The target is a bacterial protein annotated as a TonB-dependent receptor: MSLRPIQLAVLCGGLAIGAVAGAPAHAETSIQISLKSRYLTLLDGGKVIGKYPIAIGAPESPTPAGSYAITKMDPAPTYHKKGKVIAPGPKNPVGVRYMAYVQIGTGEYAIHGTAWPSWVKLRSAVSLGCIRMLNNDVIQVFNRVNVGTPVVVTNN

The starting design is a 65-residue minibinder: QSLEEREDKEYVELLKEPLTQAIGGGSRDWRRFRSAFREHVREKGLSRRRAMRLLRRIMREVENQ

The site centres on a short helical stretch of the target and its flanking loops. From the binder's first helix, Leu14, Leu15, Glu17, Pro18 and Gln21 meet the target's Trp116, Ser118, Trp119, Lys121 and Leu122. From the second helix, Arg32 reaches the target's Val126, while Glu39 and Glu43 form salt bridges with the target's Arg38 and Arg123, respectively. Nothing here is measured: every structure and outcome is a computer prediction. Each step makes one mutation in the best design so far and is compared with it.

Q: Does isoleucine in place of the binder's Pro18 compromise recognition of the target?

A: Yes, predicted recognition suffers. Pro18, in the first helix, rests against the target's Ser118 and Trp119, and with isoleucine the binder cannot be placed reliably. A branched side chain may fit poorly where the compact ring sits. Proline stays.

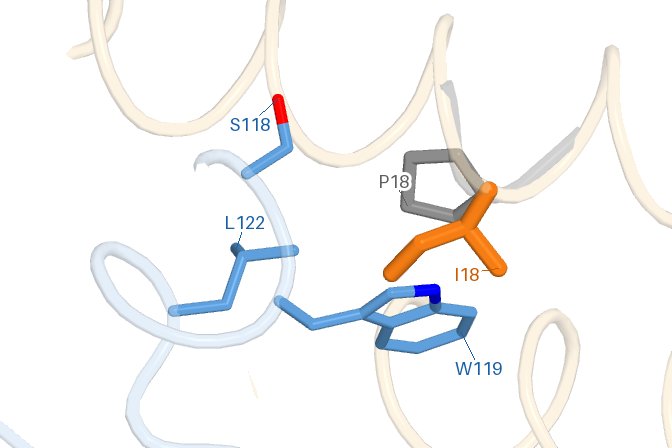
Isoleucine (orange) in place of Pro18 (gray), overlaid on the earlier pose beside the target's Ser118, Trp119 and Leu122 (blue). The close-ups each come from a single predicted structure, whose polar contacts are dashed; only those that persist from model to model count as bonds in the text.

Q: With glutamate in place of Thr20, does the binder gain or lose affinity?

A: It gains predicted affinity, and Glu20 is carried forward. Neither residue at this first-helix position touches the target consistently, so contacts do not explain the gain. Glutamate generally suits helices better than threonine and may steady this one.

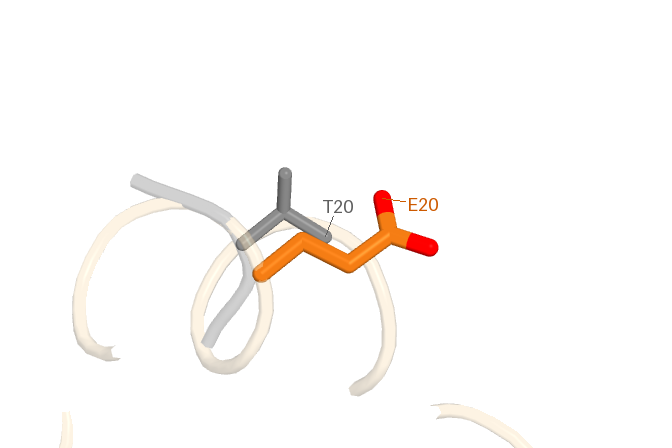
Glutamate in place of Thr20, with no target residue near enough to draw.

Q: Is this a worse binder with tyrosine in place of Pro18?

A: Yes, it is predicted to bind far worse. Proline's snug contact with the target's Ser118 and Trp119 gives way to an uncertain placement of the whole binder. Pairing an aromatic ring with tryptophan can be favorable, but there may be no room here.

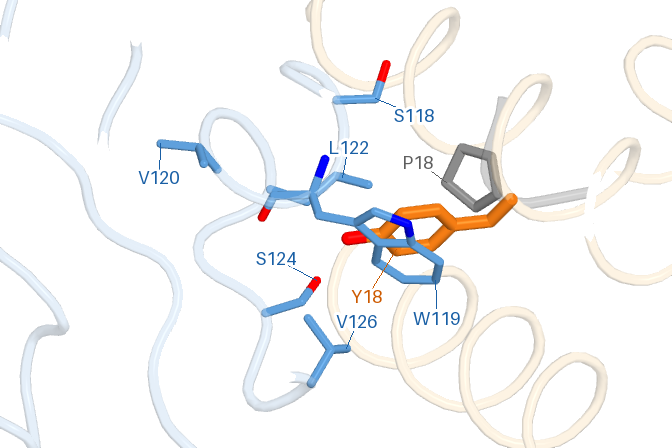
Tyrosine in place of Pro18, overlaid on the earlier pose near the target's Ser118, Trp119 and Leu122.

Q: Does valine in place of Phe33 make the binder grip more tightly?

A: No, the modelled grip is much looser, and no dependable binding arrangement emerges. Phe33, in the second helix, only grazes the target's Trp119. Its large ring may matter more for supporting the binder's own helices, a job for which valine would be too small.

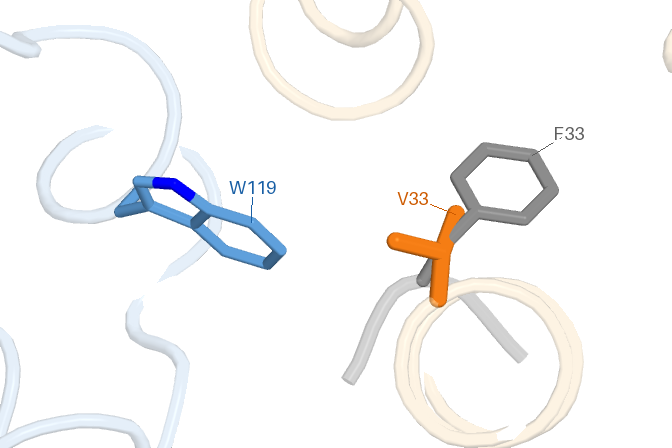
Valine in place of Phe33, overlaid on the earlier pose beside the target's Trp119.

Q: With arginine in place of Ser35, does the binder still hold onto the target as well?

A: Yes, and even better in the prediction, so Arg35 joins Glu20. The serine, in the second helix, has no lasting contact. Arginine lies against the target's Pro59, forms a salt bridge with Glu60 and hydrogen-bonds to the backbone of Ala125. Its length and positive charge appear to bring an acidic loop within reach.

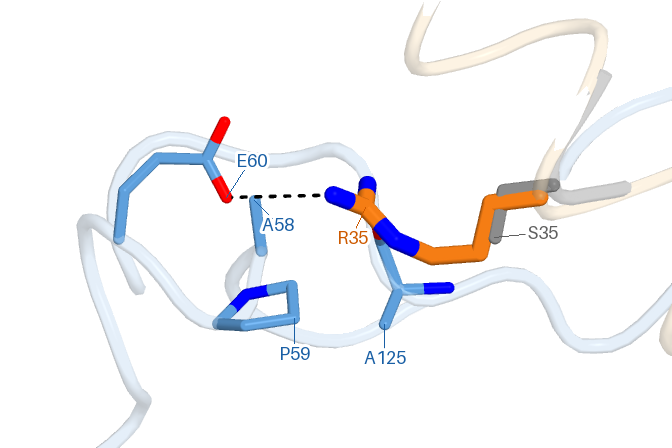
Arginine in place of Ser35, with the target's Ala58, Pro59, Glu60 and Ala125.

Q: Does binding get worse or better with valine in place of Leu14?

A: Worse, according to the model. Both residues make a backbone hydrogen bond with the target's Ser118 and nestle against Lys121 and Leu122; valine also leans on Ser118. No contact is lost, so the cause may be valine's shorter reach or its weaker preference for helices. Leucine stays.

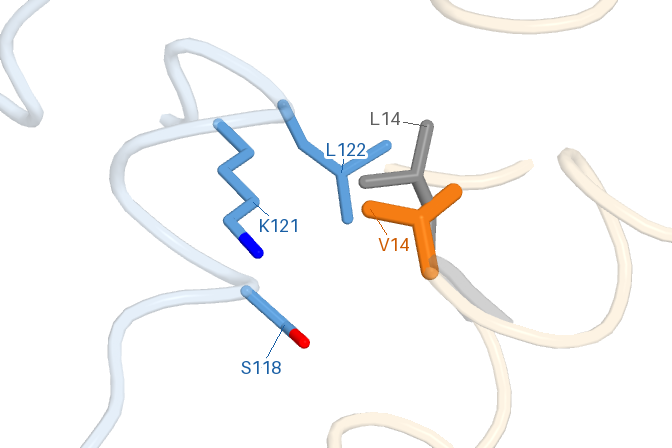
Valine in place of Leu14, with the target's Ser118, Lys121 and Leu122.

Q: Does isoleucine in place of Gln21 compromise recognition?

A: Yes, the predicted damage is severe. Gln21, in the first helix, sits against the target's Trp119 and hydrogen-bonds to it. Isoleucine has no polar group for that bond and merely brushes Trp116 and Trp119, while the binder shifts position. The amide may help fix the alignment.

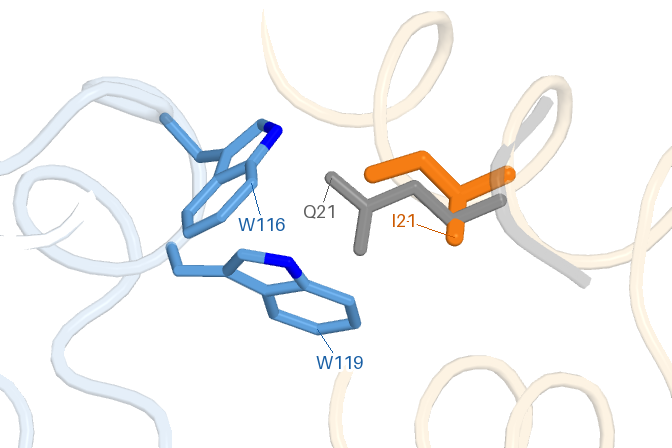
Isoleucine in place of Gln21, with the target's Trp116 and Trp119.

Q: Is affinity gained or lost with methionine in place of Arg32?

A: The model predicts a gain, and Met32 is kept alongside Glu20 and Arg35. At this stage Arg32 lies against the target's Trp119 and Val126, and methionine does the same. A flexible, uncharged side chain plausibly suits that hydrophobic patch better. The binder's Arg28 also picks up a hydrogen bond to the Val126 backbone, which may contribute.

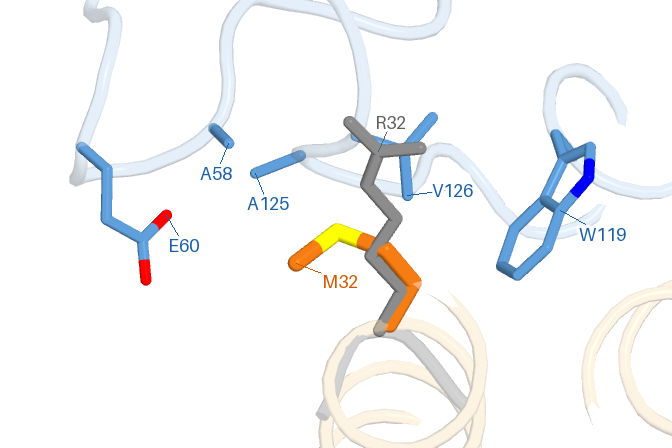
Methionine in place of Arg32, with the target's Glu60, Trp119, Ala125 and Val126.

Q: Now that Met32 is present, is this a worse binder with isoleucine in place of Gln21?

A: Yes, it is predicted to bind far worse. Here glutamine touches the target's Trp116 and hydrogen-bonds to Trp119. Isoleucine makes proper contact with both rings this time but still lacks the bond, suggesting that hydrophobic contact cannot stand in for it.

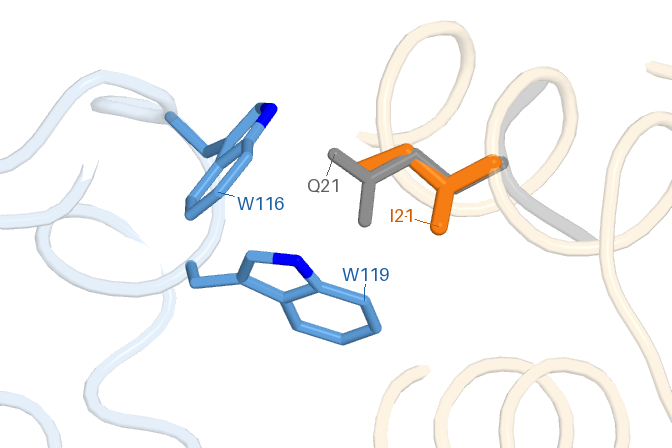
Isoleucine in place of Gln21 in the Met32 design, with the target's Trp116 and Trp119.

Q: Does the variant with valine in place of Gly24 bind more tightly?

A: No, much less tightly in the model. Neither residue makes steady contact with the target, yet the binder's His40 loses its contact with the target's Leu122. Gly24 lies near the end of the first helix, where a branched side chain may disturb the turn into the second.

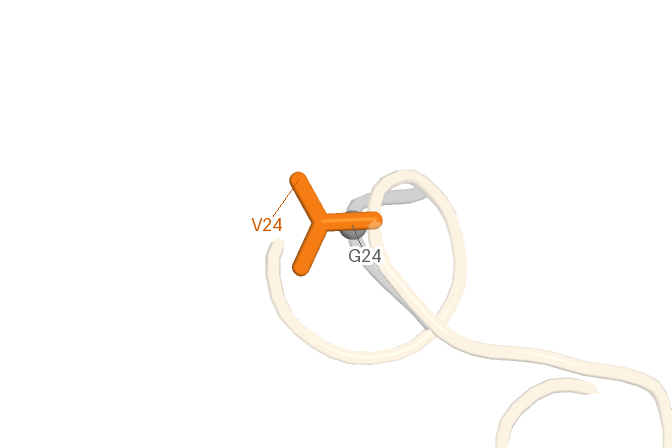
Valine in place of Gly24, with no target residue close enough to show.

Q: Does the binder hold on as well with alanine in place of Pro18?

A: No, its predicted hold is far weaker, and no trustworthy pose remains. Alanine is small, so crowding cannot account for every loss at this position. Proline's particular fit against the target's Ser118 and Trp119, or the bend it can give a helix, seems to matter.

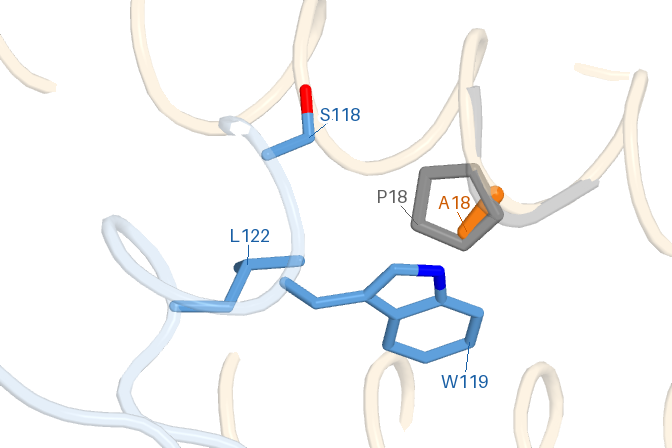
Alanine in place of Pro18, overlaid on the earlier pose near the target's Ser118, Trp119 and Leu122.

Q: Is binding worse or better with leucine in place of Ile23?

A: Neither, the model suggests, and isoleucine stays. These similar hydrophobic residues both stay clear of the target from their place in the first helix. The binder's Glu17 drops a hydrogen bond to the target's Ser118, with little apparent cost.

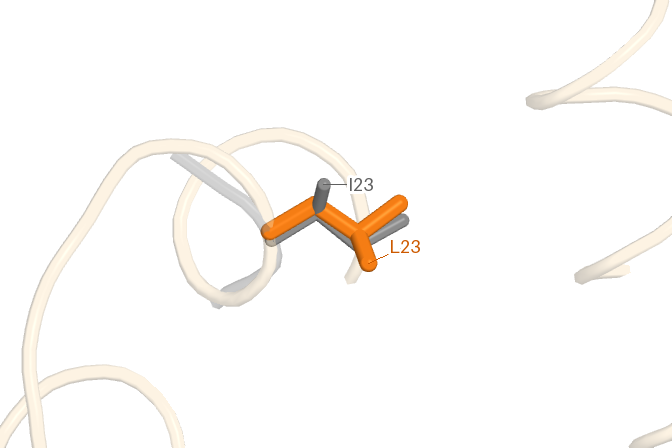
Leucine in place of Ile23, with no target residue in drawing range.

Q: Does leucine in place of Phe33 compromise recognition?

A: Yes, predicted recognition is badly compromised. Leucine makes fuller contact with the target's Trp119 than phenylalanine does, and the binder's Tyr11 gains contact with the target's Leu122. However, the binder's Leu15 and His40 both lose Leu122. As with valine, the smaller side chain may change how the helices sit together.

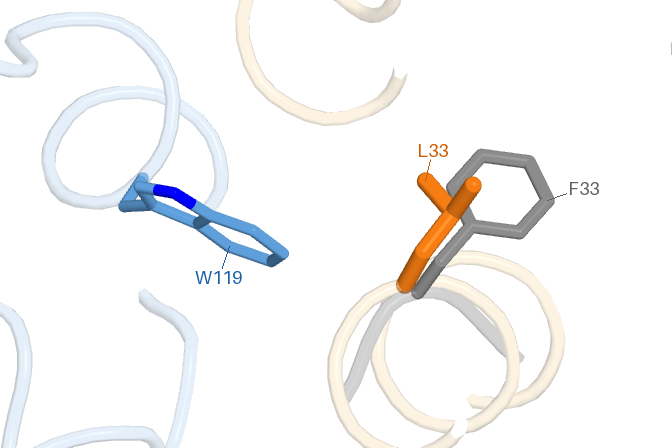
Leucine in place of Phe33, with the target's Trp119.

Q: Does glutamine in place of Glu7 raise or lower affinity?

A: Neither; computed affinity is about the same, and glutamate stays. This position, early in the first helix, has no regular partner on the target in either form, so its charge appears to matter little.

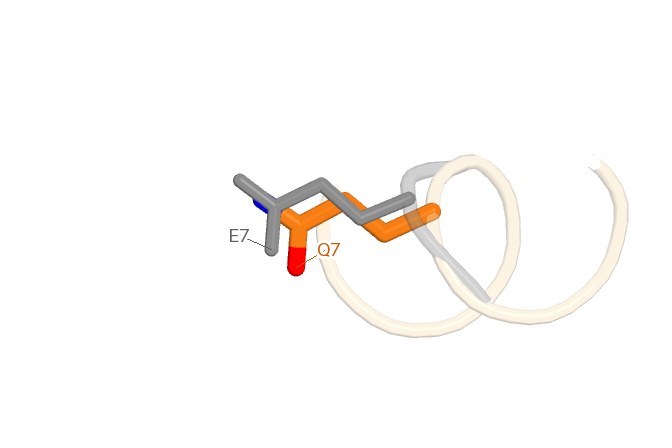
Glutamine in place of Glu7, with no target residue nearby to draw.

Q: Is this a worse binder with glycine in place of Glu17?

A: Yes, far worse by prediction. Glu17, in the first helix, lies against the target's Trp116 and Ser118 and hydrogen-bonds to both the backbone and the side chain of Ser118. Glycine keeps none of these contacts, and its flexibility may also loosen the helix.

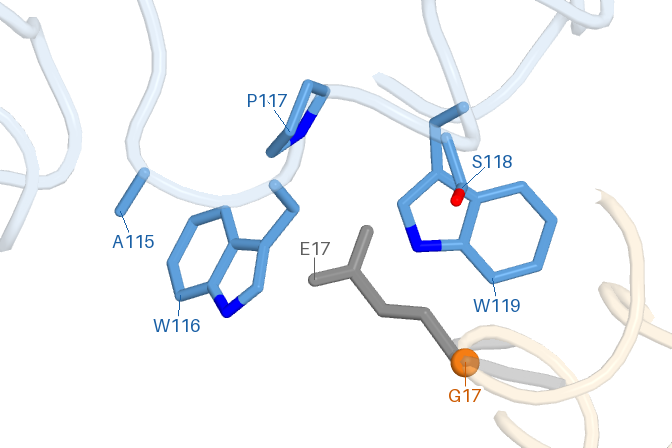
Glycine in place of Glu17, with the target's Ala115 through Trp119.

Q: Does glutamate in place of Gln21 give tighter binding?

A: No, modelled binding is much weaker, with no convincing pose. Glutamine touches the target's Trp116 and hydrogen-bonds to Trp119. Glutamate has nearly the same shape, but carries a charge and cannot donate a hydrogen bond. Together with the isoleucine results, this points to a need for a polar but neutral group.

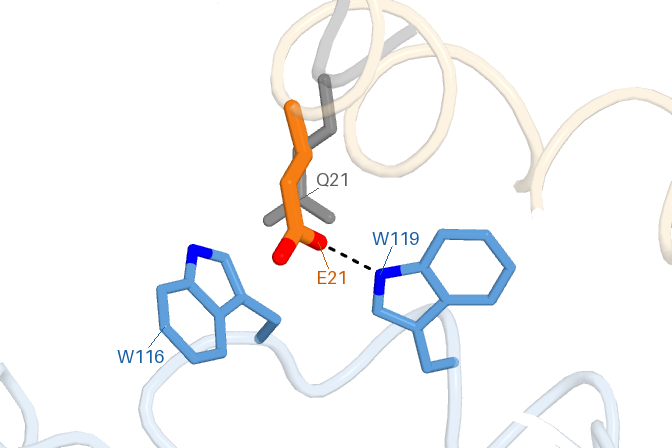
Glutamate in place of Gln21, with the target's Trp116 and Trp119.

Q: With arginine in place of Glu17, does the binder hold on as well as before?

A: No, it is expected to hold on far less well, and its position becomes uncertain. Glutamate can accept hydrogen bonds from the target's Ser118, at the start of a helix where negative charge is often welcome. Arginine is a bulkier, positive donor and probably cannot fill that role.

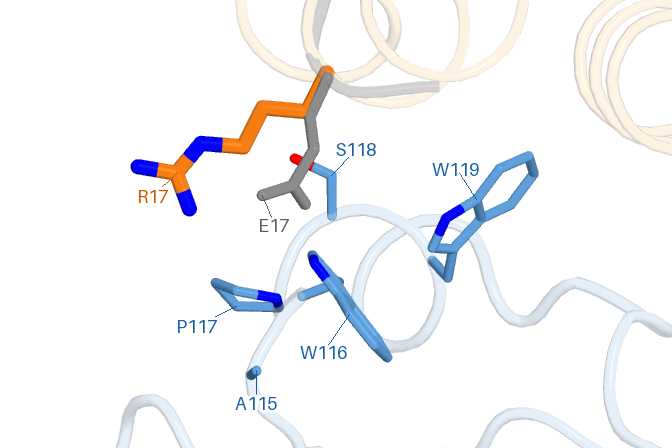
Arginine in place of Glu17, overlaid on the earlier pose beside the target's Ala115 through Trp119.

Q: Does binding get worse or better with aspartate in place of Glu17?

A: Worse in the prediction, though less so than with glycine or arginine. Aspartate keeps the charge but is one carbon shorter. It only skims the target's Ser118, losing the hydrogen bonds and the contact with Trp116. Reach seems to matter as well as charge.

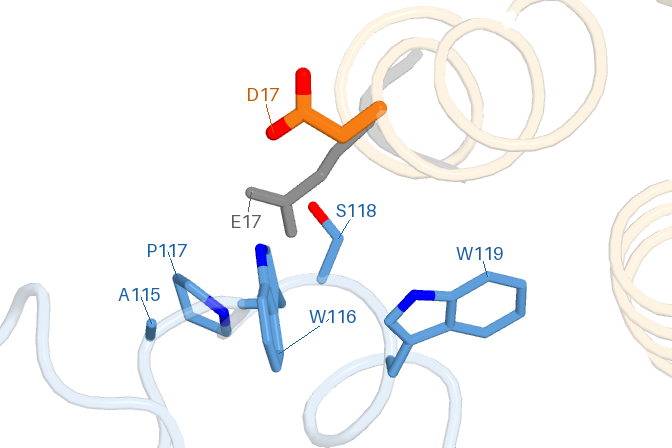
Aspartate in place of Glu17, with the target's Ala115 through Trp119.

Q: Does tyrosine in place of Glu43 compromise recognition?

A: Yes, predicted recognition falls sharply. The salt bridge from the second helix to the target's Arg123 disappears. Tyrosine instead hydrogen-bonds to the target's backbone at Lys36 and Ser37 and leans on its Arg38, and the binder shifts. The binder's Leu15 and Phe33 gain contact with the target's Trp119, and Gln21 bonds to Trp116, but Glu17 loses its contacts with Trp116 and Ser118 and its bond to the Ser118 backbone. The new contacts apparently do not repay those losses.

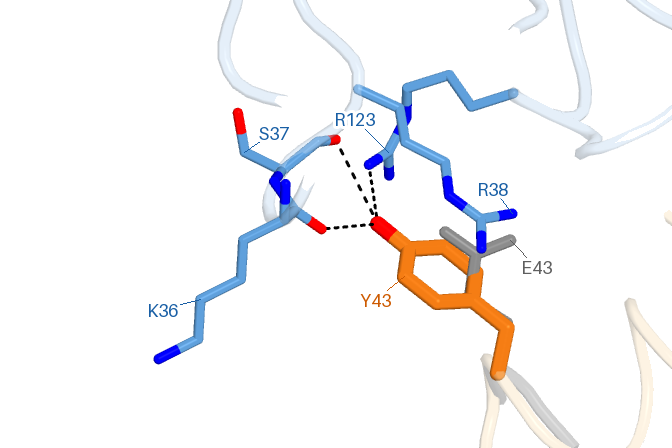
Tyrosine in place of Glu43, with the old binder overlaid on the new pose and the target's Lys36, Ser37, Arg38 and Arg123.

The best design overall carries Glu20, Met32 and Arg35. It is predicted to bind far better than the starting design, with a confidently modelled interface.

Its sequence is: QSLEEREDKEYVELLKEPLEQAIGGGSRDWRMFRRAFREHVREKGLSRRRAMRLLRRIMREVENQ

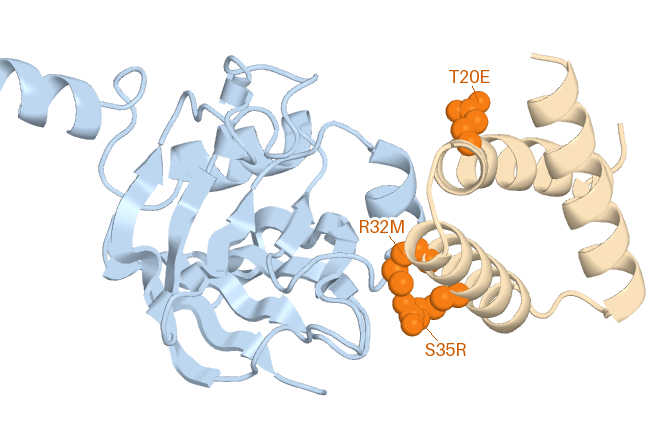
The whole final complex, with the target pale blue, the binder pale orange and the side chains that differ from the start as orange spheres.

Against the target's stretch from Trp116 to Leu122, the predictions favor leucine at binder position 14, a full-length glutamate at 17, proline at 18 and a neutral glutamine at 21. On the second helix, they favor hydrophobic methionine at 32 against the target's Trp119 and Val126, long, positive arginine at 35 for Glu60, and glutamate at 43 for Arg123. The binder's Leu15, Arg28, Arg31, Ala36, Glu39 and His40 complete the modelled interface, though their side chains are not varied here.

Positions with little or no target contact also count: the predictions favor glutamate at 20, glycine at 24 and phenylalanine at 33, while tolerating conservative swaps at 7 and 23. They argue against replacing Pro18, shortening Leu14 or Glu17, reversing the charge at 17, making position 21 hydrophobic or acidic, shrinking Phe33, and trading an established polar contact for extra packing.